# A nanobody against the thioesterase YigI

Our target is the medium/long-chain acyl-CoA thioesterase YigI from Pseudomonadota: MVRASFAKQGMLQAIGARLVSIEPGQCRIDLPYSDAVSQQQGFFHGGAIGAIGDVAAGYAAYSLMPQGSEVLTVEYKINLVKAARPPLLLAEAQVLRAGRTLTVCRSEVFRVEGSDRELCAVLQATMMRVEPAVR

Our starting nanobody is: EVQLVESGGGLVQPGGSLRLSCAASGSISDFLYTAWYRQAPGKGRELVAGITNQDITYYADSVKGRFTISRDNAKNTLYLQMNSLRPEDTAVYYCAFRKGWSEELNAFDYWGQGTLVTVSS

Modelled complex:
Amino acid sequence: MVRASFAKQGMLQAIGARLVSIEPGQCRIDLPYSDAVSQQQGFFHGGAIGAIGDVAAGYAAYSLMPQGSEVLTVEYKINLVKAARPPLLLAEAQVLRAGRTLTVCRSEVFRVEGSDRELCAVLQATMMRVEPAVR
Amino acid sequence: EVQLVESGGGLVQPGGSLRLSCAASGSISDFLYTAWYRQAPGKGRELVAGITNQDITYYADSVKGRFTISRDNAKNTLYLQMNSLRPEDTAVYYCAFRKGWSEELNAFDYWGQGTLVTVSS
């Protein structure tokens, strides 16, 4: 279900993002470096960092919702705490609090090379559960 | 009021298999999270596996690749298929169900009485 939904994320497909794992309240998405996600100094663009952090938070929240639910991002704050260098980013999202309507998540985005990980961004995101349209 | 009854425990040799069942008195599809816990002699209760209403699963590292959690909504039953059993898996196994929303993922409203699994030569 989540993997099929991820395949329909047109922006994430276009930039080459990949769903790494999904567990109750947790989601991991990685993003290989390419020109599509570059900024002028050869780092990952802050927009791409935000995208994988946001989508990972959305699926982490979704994993705890009743079947038939949809999820929307209400807001997130991102702190870009270190330059995100090639070759790979990994977004790791975790649910902090899950209510009936709102779910608060934390996403951390790491630069990954071999066994080394370096924190590049931290997000706090609020997700809203929406019931599917039946009309 | 939901009652949970486990079955399927027993004595099995190392390398063997067992399938545990947890029958619910209400509709299992109403629960947001359902899980199996175990408690070995002299130890605390530990989470073994869980499955969400979205069919997203969790497994403790000690059981990954050997145990499979599943739900059958038509039978209102939660299952734990246990393969390649080891003496360390010896414990009383409990099912646990959460109906409502909770700020804690592993906070459960209903528990079964347990079924004993013994793995020994």
């Amino acid at each position: 279900m989540v993997r099929a939904s991820f395949a329909k994320q047109g922006m994430l497909q276009a930039i080459g993002a990949r769903l790494v794992s999904i567990e109750p309240g947790q989601c991991r998405i990685d993003l290989p470096y390419s020109d599509a996600v570059s900024q002028q100094q050869g780092f990952f663009h802050g927009g791409a960092i935000g995208a994988i952090g946001d989508v990972a938070a959305g699926y982490a929240a979704y994993s705890l919702m009743p079947q038939g639910s949809e999820v929307l991002t209400v807001e997130y704050k991102i702190n870009l705490v270190k330059a995100a260098r090639p070759p790979l980013l990994l977004a790791e999202a975790q649910v902090l609090r899950a209510g009936r309507t709102l779910t608060v998540c934390r996403s951390e985005v790491f630069r990954v090379e071999g066994s080394d990980r370096e924190l590049c961004a931290v997000l706090q995101a609020t997700m809203m559960r929406v019931e599917p349209a039946v009309r | 009021e939901v009652q949970l009854v486990e079955s399927g425990g027993g004595l099995v040799q190392p390398g063997g298999s067992l399938r545990l069942s947890c029958a619910a008195s209400g509709s299992i599809s109403d629960f947001l999270y359902t899980a199996w816990y175990r408690q070995a002699p002299g130890k605390g209760r530990e989470l073994v596996a869980g499955i969400t209403n979205q069919d997203i699963t969790y497994y403790a590292d000690s059981v990954k690749g050997r145990f499979t959690i599943s739900r059958d909504n038509a039978k209102n039953t939660l299952y734990l298929q246990m393969n390649s059993l080891r003496p360390e898996d010896t414990a009383v196994y409990y099912c646990a169900f959460r109906k409502g929303w909770s700020e804690e993922l592993n906070a459960f409203d209903y528990w079964g009485q347990g079924t004993l699994v013994t793995v020994s030569s």

Numbering runs sequentially along each chain, not by an antibody scheme. The nanobody starts on a site comprising the target's I22–P24, the helix end and loop at Y62–Q67, and the region around R97. All structures and outcomes here are computed, and none is backed by experiment.

Replacements always refer to the binder. Each candidate is built on, and compared with, the best design so far, our baseline.

## CDR2 and the CDR3 loop

We begin with N53→I/W101→S, and the predicted interaction suffers badly. N53 hydrogen-bonds to the target's Q67, while W101 lies against its P66, G99, R100 and R129. With both replaced, the model finds no reliable placement, and we cannot apportion the blame.

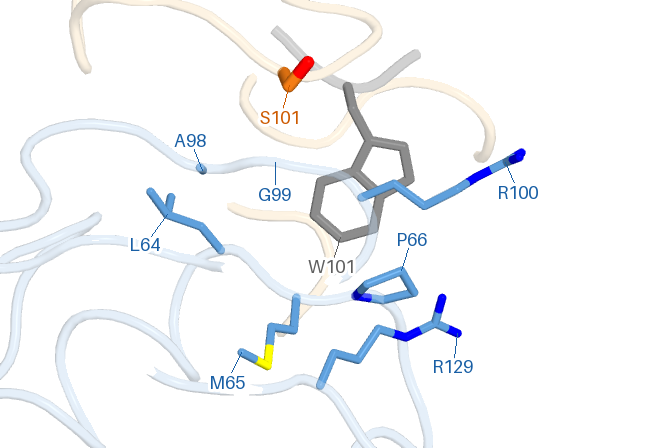
W101→S near target P66, G99, R100 and R129, with the old side chain gray, the new one orange and target residues blue. Throughout, dashed lines are the polar contacts of just the one model drawn; the text counts only contacts that most of the models share.

Next, T52→N/Q54→L: a much worse binder, by prediction. T52 and Q54 hydrogen-bond to the target's backbone at S63, M65 and P66, and the variant has no dependable binding mode. Leucine's side chain cannot make such bonds, which may contribute.

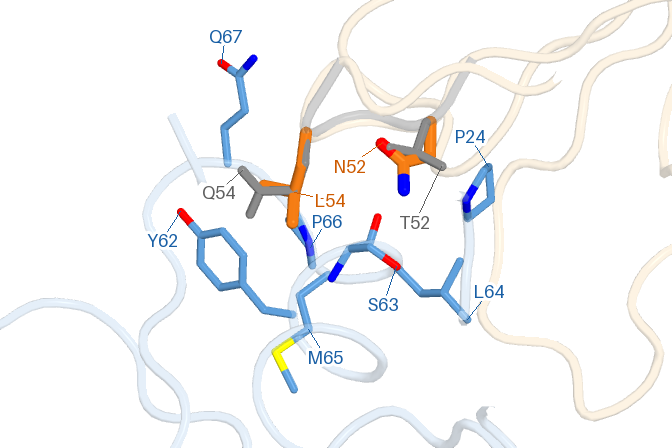
T52→N/Q54→L laid onto the earlier pose, beside target P24 and Y62–Q67.

With S102→E, predicted affinity increases. Serine only grazes the target's A98, whereas glutamate forms a salt bridge with its R97. W101 also settles against the target's P24 and L64 and hydrogen-bonds to the V95 backbone. Together these plausibly outweigh the contacts that L32 and N53 give up. This becomes our baseline.

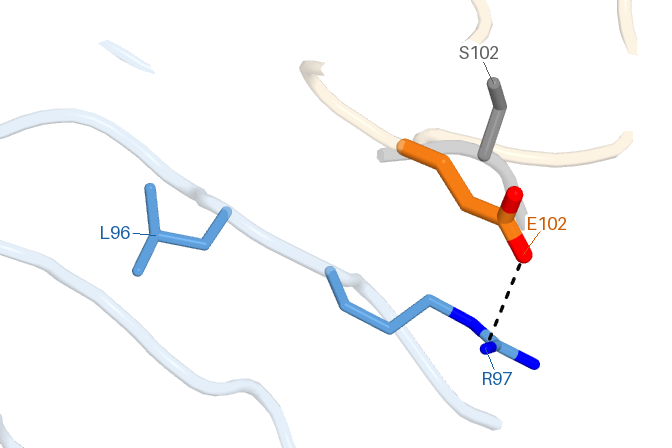
S102→E beside target L96 and R97, with the old binder laid onto the new pose.

For Y58→V/W101→M, the modelled interaction suffers greatly. Valine still reaches the target's P24, but methionine keeps only L64 among tryptophan's partners, losing the hydrogen bonds to V95 and A98. That suggests position 101 is the trouble, without isolating it.

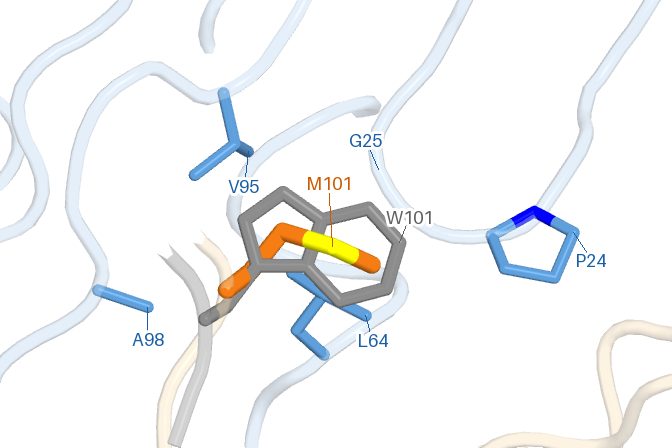
W101→M among target P24, G25, L64, V95 and A98.

N53→D/E103→Q comes out as a worse predicted binder. Aspartate still engages the target's P66–Q67 loop. E103, however, has a salt bridge to the target's R106 and hydrogen bonds to Q94 and the L96 backbone, and glutamine holds no lasting contact. W101 also slips off the target's P24 and V95.

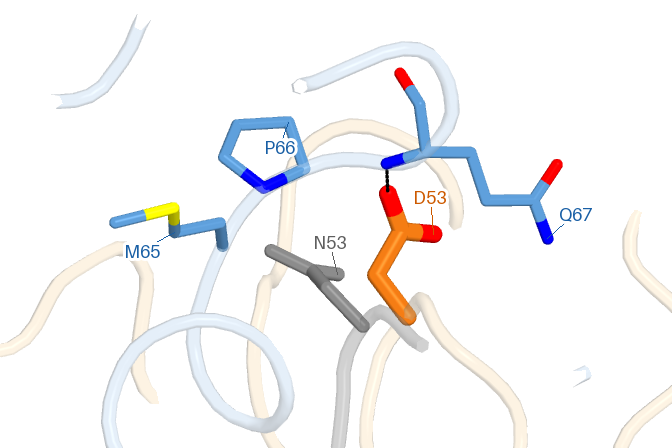
N53→D beside target M65, P66 and Q67.

## Around the target's P24

With Y33→L/I56→H, expected affinity falls sharply. Y33 rests on the target's P24, and I56 fits against I22, E23, P24 and S63. The variant cannot be placed with confidence, perhaps because this close packing is disturbed.

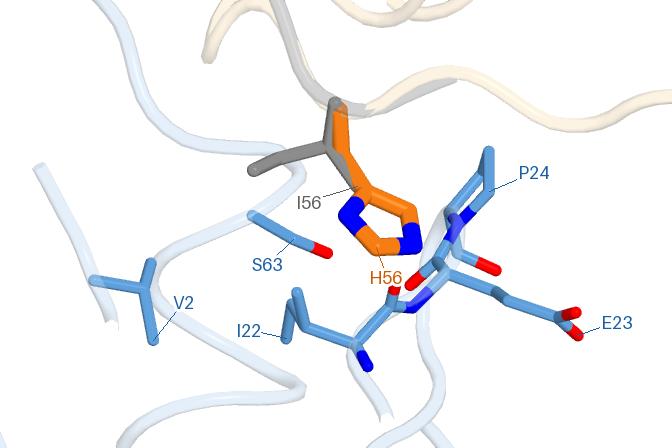
I56→H laid onto the earlier pose, near target V2, I22–P24 and S63.

Under Y58→K, the predicted interaction suffers. Lysine still touches the target's P24, but W101 leaves P24 and L64, and Q54 loses its hydrogen bond to the target's Y62. A flat ring may brace the proline better than a flexible, charged chain.

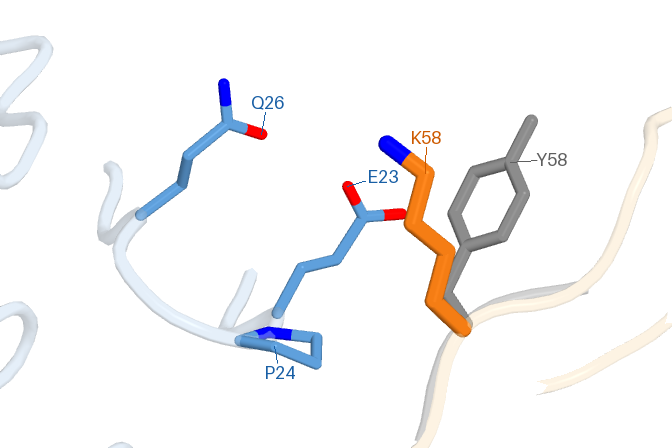
Y58→K near target E23, P24 and Q26.

I56→Q alone: a far worse binder in the computation. No convincing complex emerges once isoleucine's contacts with the target's I22–P24 and S63 are entrusted to a polar amide. We can infer that this spot prefers hydrocarbon.

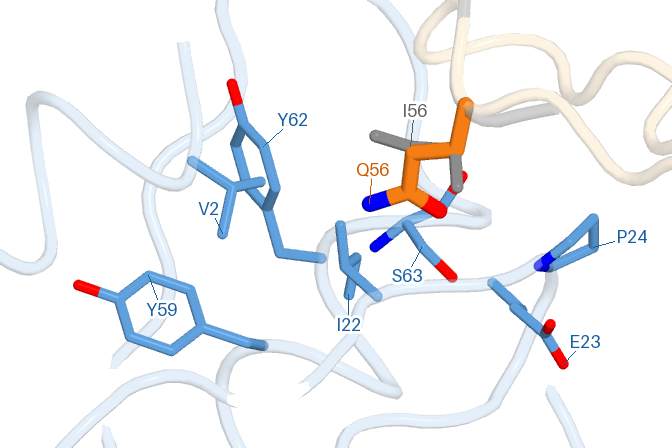
I56→Q laid onto the earlier pose, near target V2, I22–P24, Y59, Y62 and S63.

## The target's 64–67 loop and 94–97 strand

With N53→R/E103→K, predicted affinity rises. Asparagine offers just a backbone hydrogen bond to the target's Q67. Arginine keeps it, lies along M65 and P66, and bonds to the L64 backbone. Lysine gives up the salt bridge to the target's R106, yet rests against Q94 and L96 and preserves the backbone pairing with L96. So position 103 apparently need not be acidic. Both replacements enter the baseline, with the credit undivided.

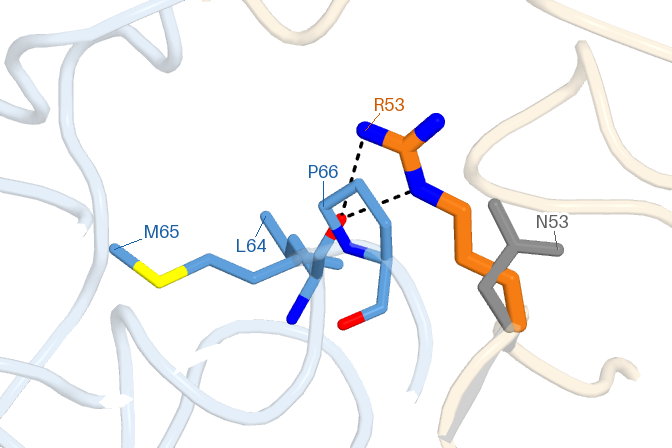
N53→R beside target L64, M65 and P66.

For D55→E, the modelled interaction is essentially unaffected. Either acid merely brushes the target's Q67, so the extra length seems to buy nothing, and we keep aspartate.

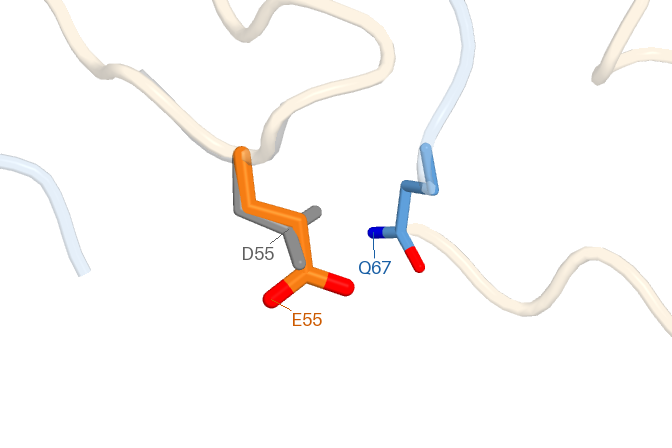
D55→E beside target Q67.

## CDR1 and CDR2, from P24 to Q67 on the target

Y33→N: a much worse predicted binder. Tyrosine's ring lies against the target's P24, and with a small amide in its place the model cannot settle on a complex. Aromatic rings pair well with proline, which may be what is missing.

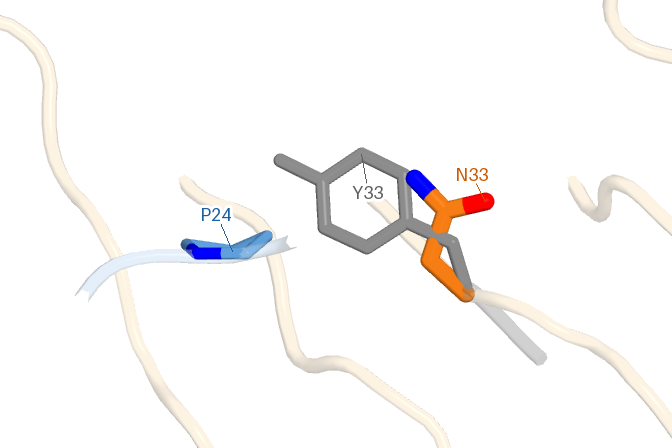
Y33→N laid onto the earlier pose, beside target P24.

With R53→N/Q54→N, affinity is expected to decrease. Both side chains shorten: position 53 loses its bond to the target's L64 backbone, and position 54 its bond to the P66 backbone. The binder shifts, and W101 trades the target's P24 and L64 for P66 and G99. Reach seems to matter along this loop.

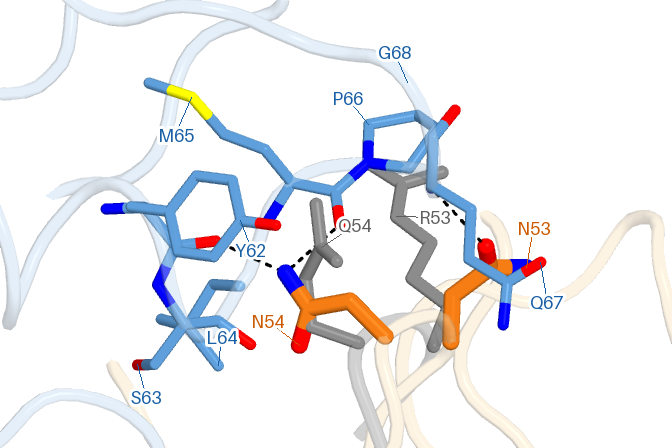
R53→N/Q54→N along target Y62–G68.

Under I56→T, the computed interaction suffers severely. Threonine is branched like isoleucine, but smaller and more polar, and no trustworthy arrangement replaces the fit against the target's I22–P24 and S63. As with histidine and glutamine, the likely problem is lost hydrophobic packing.

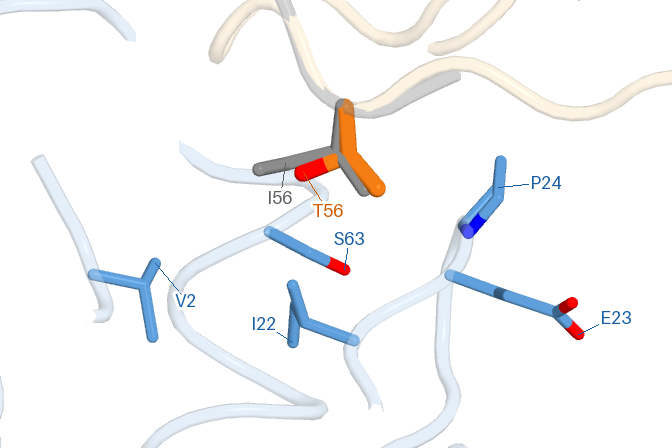
I56→T laid onto the earlier pose, near target V2, I22–P24 and S63.

## CDR3 and the target's strand

W101→F/E102→K: by prediction, a far worse binder, with no reliable placement. Phenylalanine lacks the ring NH that could bond to the target's V95 backbone, and lysine puts a positive charge where glutamate pairs with the target's R97. Either could be costly.

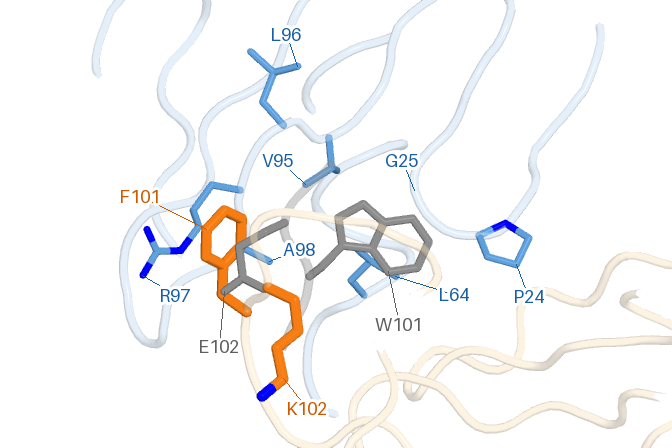
W101→F/E102→K laid onto the earlier pose, near target P24, G25, L64 and V95–A98.

With W101→Y/K103→A, predicted affinity drops. Tyrosine keeps the backbone bond to the target's A98 but leaves P24, L64 and V95 for G99 and R100. Alanine loses the target's Q94 and L96 and hardly reaches R97. The E102 salt bridge goes too, suggesting that these neighbouring positions work together.

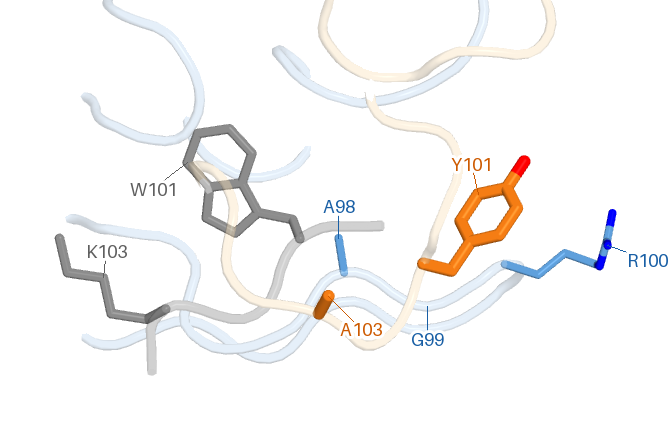
W101→Y/K103→A near target A98, G99 and R100, with the old binder laid onto the new pose.

## Along the target's L64–Q67

For R53→W, the modelled interaction suffers heavily. Tryptophan retains only the contact with the target's P66, losing the hydrogen bonds to L64 and Q67. The binder moves, and T52 loses its packing against the target's S63 and L64. A rigid, bulky ring evidently cannot stand in for a flexible hydrogen-bond donor.

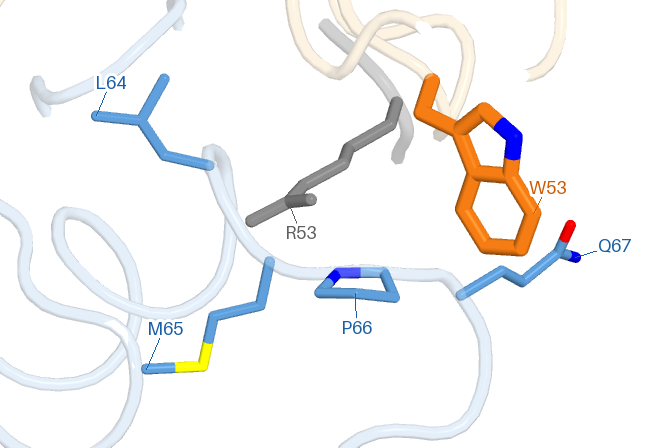
R53→W beside target L64–Q67.

L32→I/D55→L: a better predicted binder. Isoleucine rests against the target's L64, and leucine at 55 against its Q67, where the old side chains make only glancing contact. The added nonpolar contact plausibly outweighs the hydrogen bond that Q54 loses to the target's Y62, though neither replacement is tested alone. We keep both.

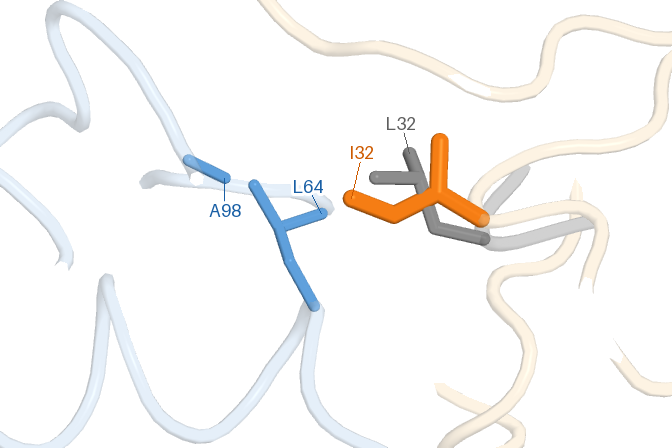
L32→I near target L64 and A98.

## What the target wants

The best design overall carries L32→I/N53→R/D55→L/S102→E/E103→K. It has a confidently modelled interface and is predicted to bind far better than the start.

Its sequence is: EVQLVESGGGLVQPGGSLRLSCAASGSISDFIYTAWYRQAPGKGRELVAGITRQLITYYADSVKGRFTISRDNAKNTLYLQMNSLRPEDTAVYYCAFRKGWEKELNAFDYWGQGTLVTVSS

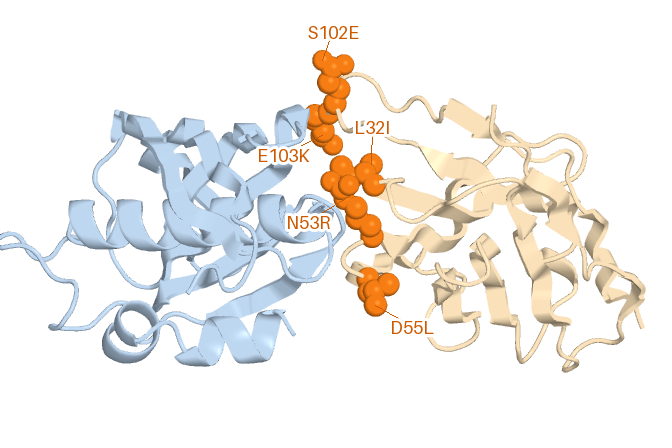
The final complex, with the target pale blue, the binder pale orange and side chains that differ from the start as orange spheres.

Around the target's P24, the predictions favor hydrophobic cover: aromatic rings at binder positions 33 and 58, and isoleucine at 56. Along the target's Y62–Q67, they favor hydrogen bonds to the backbone from T52, R53 and Q54, flanked by nonpolar I32 and L55.

In CDR3, they favor tryptophan at 101, spanning the target's P24, L64 and V95, and glutamate at 102, facing R97. At 103, lysine suits the target's Q94 and L96, although the evidence comes from paired replacements.

The clearest things to avoid, by these predictions, are polar replacements at 56, asparagine at 33, lysine at 58 and tryptophan at 53. Every candidate that replaces W101 also fares worse, though always alongside another change.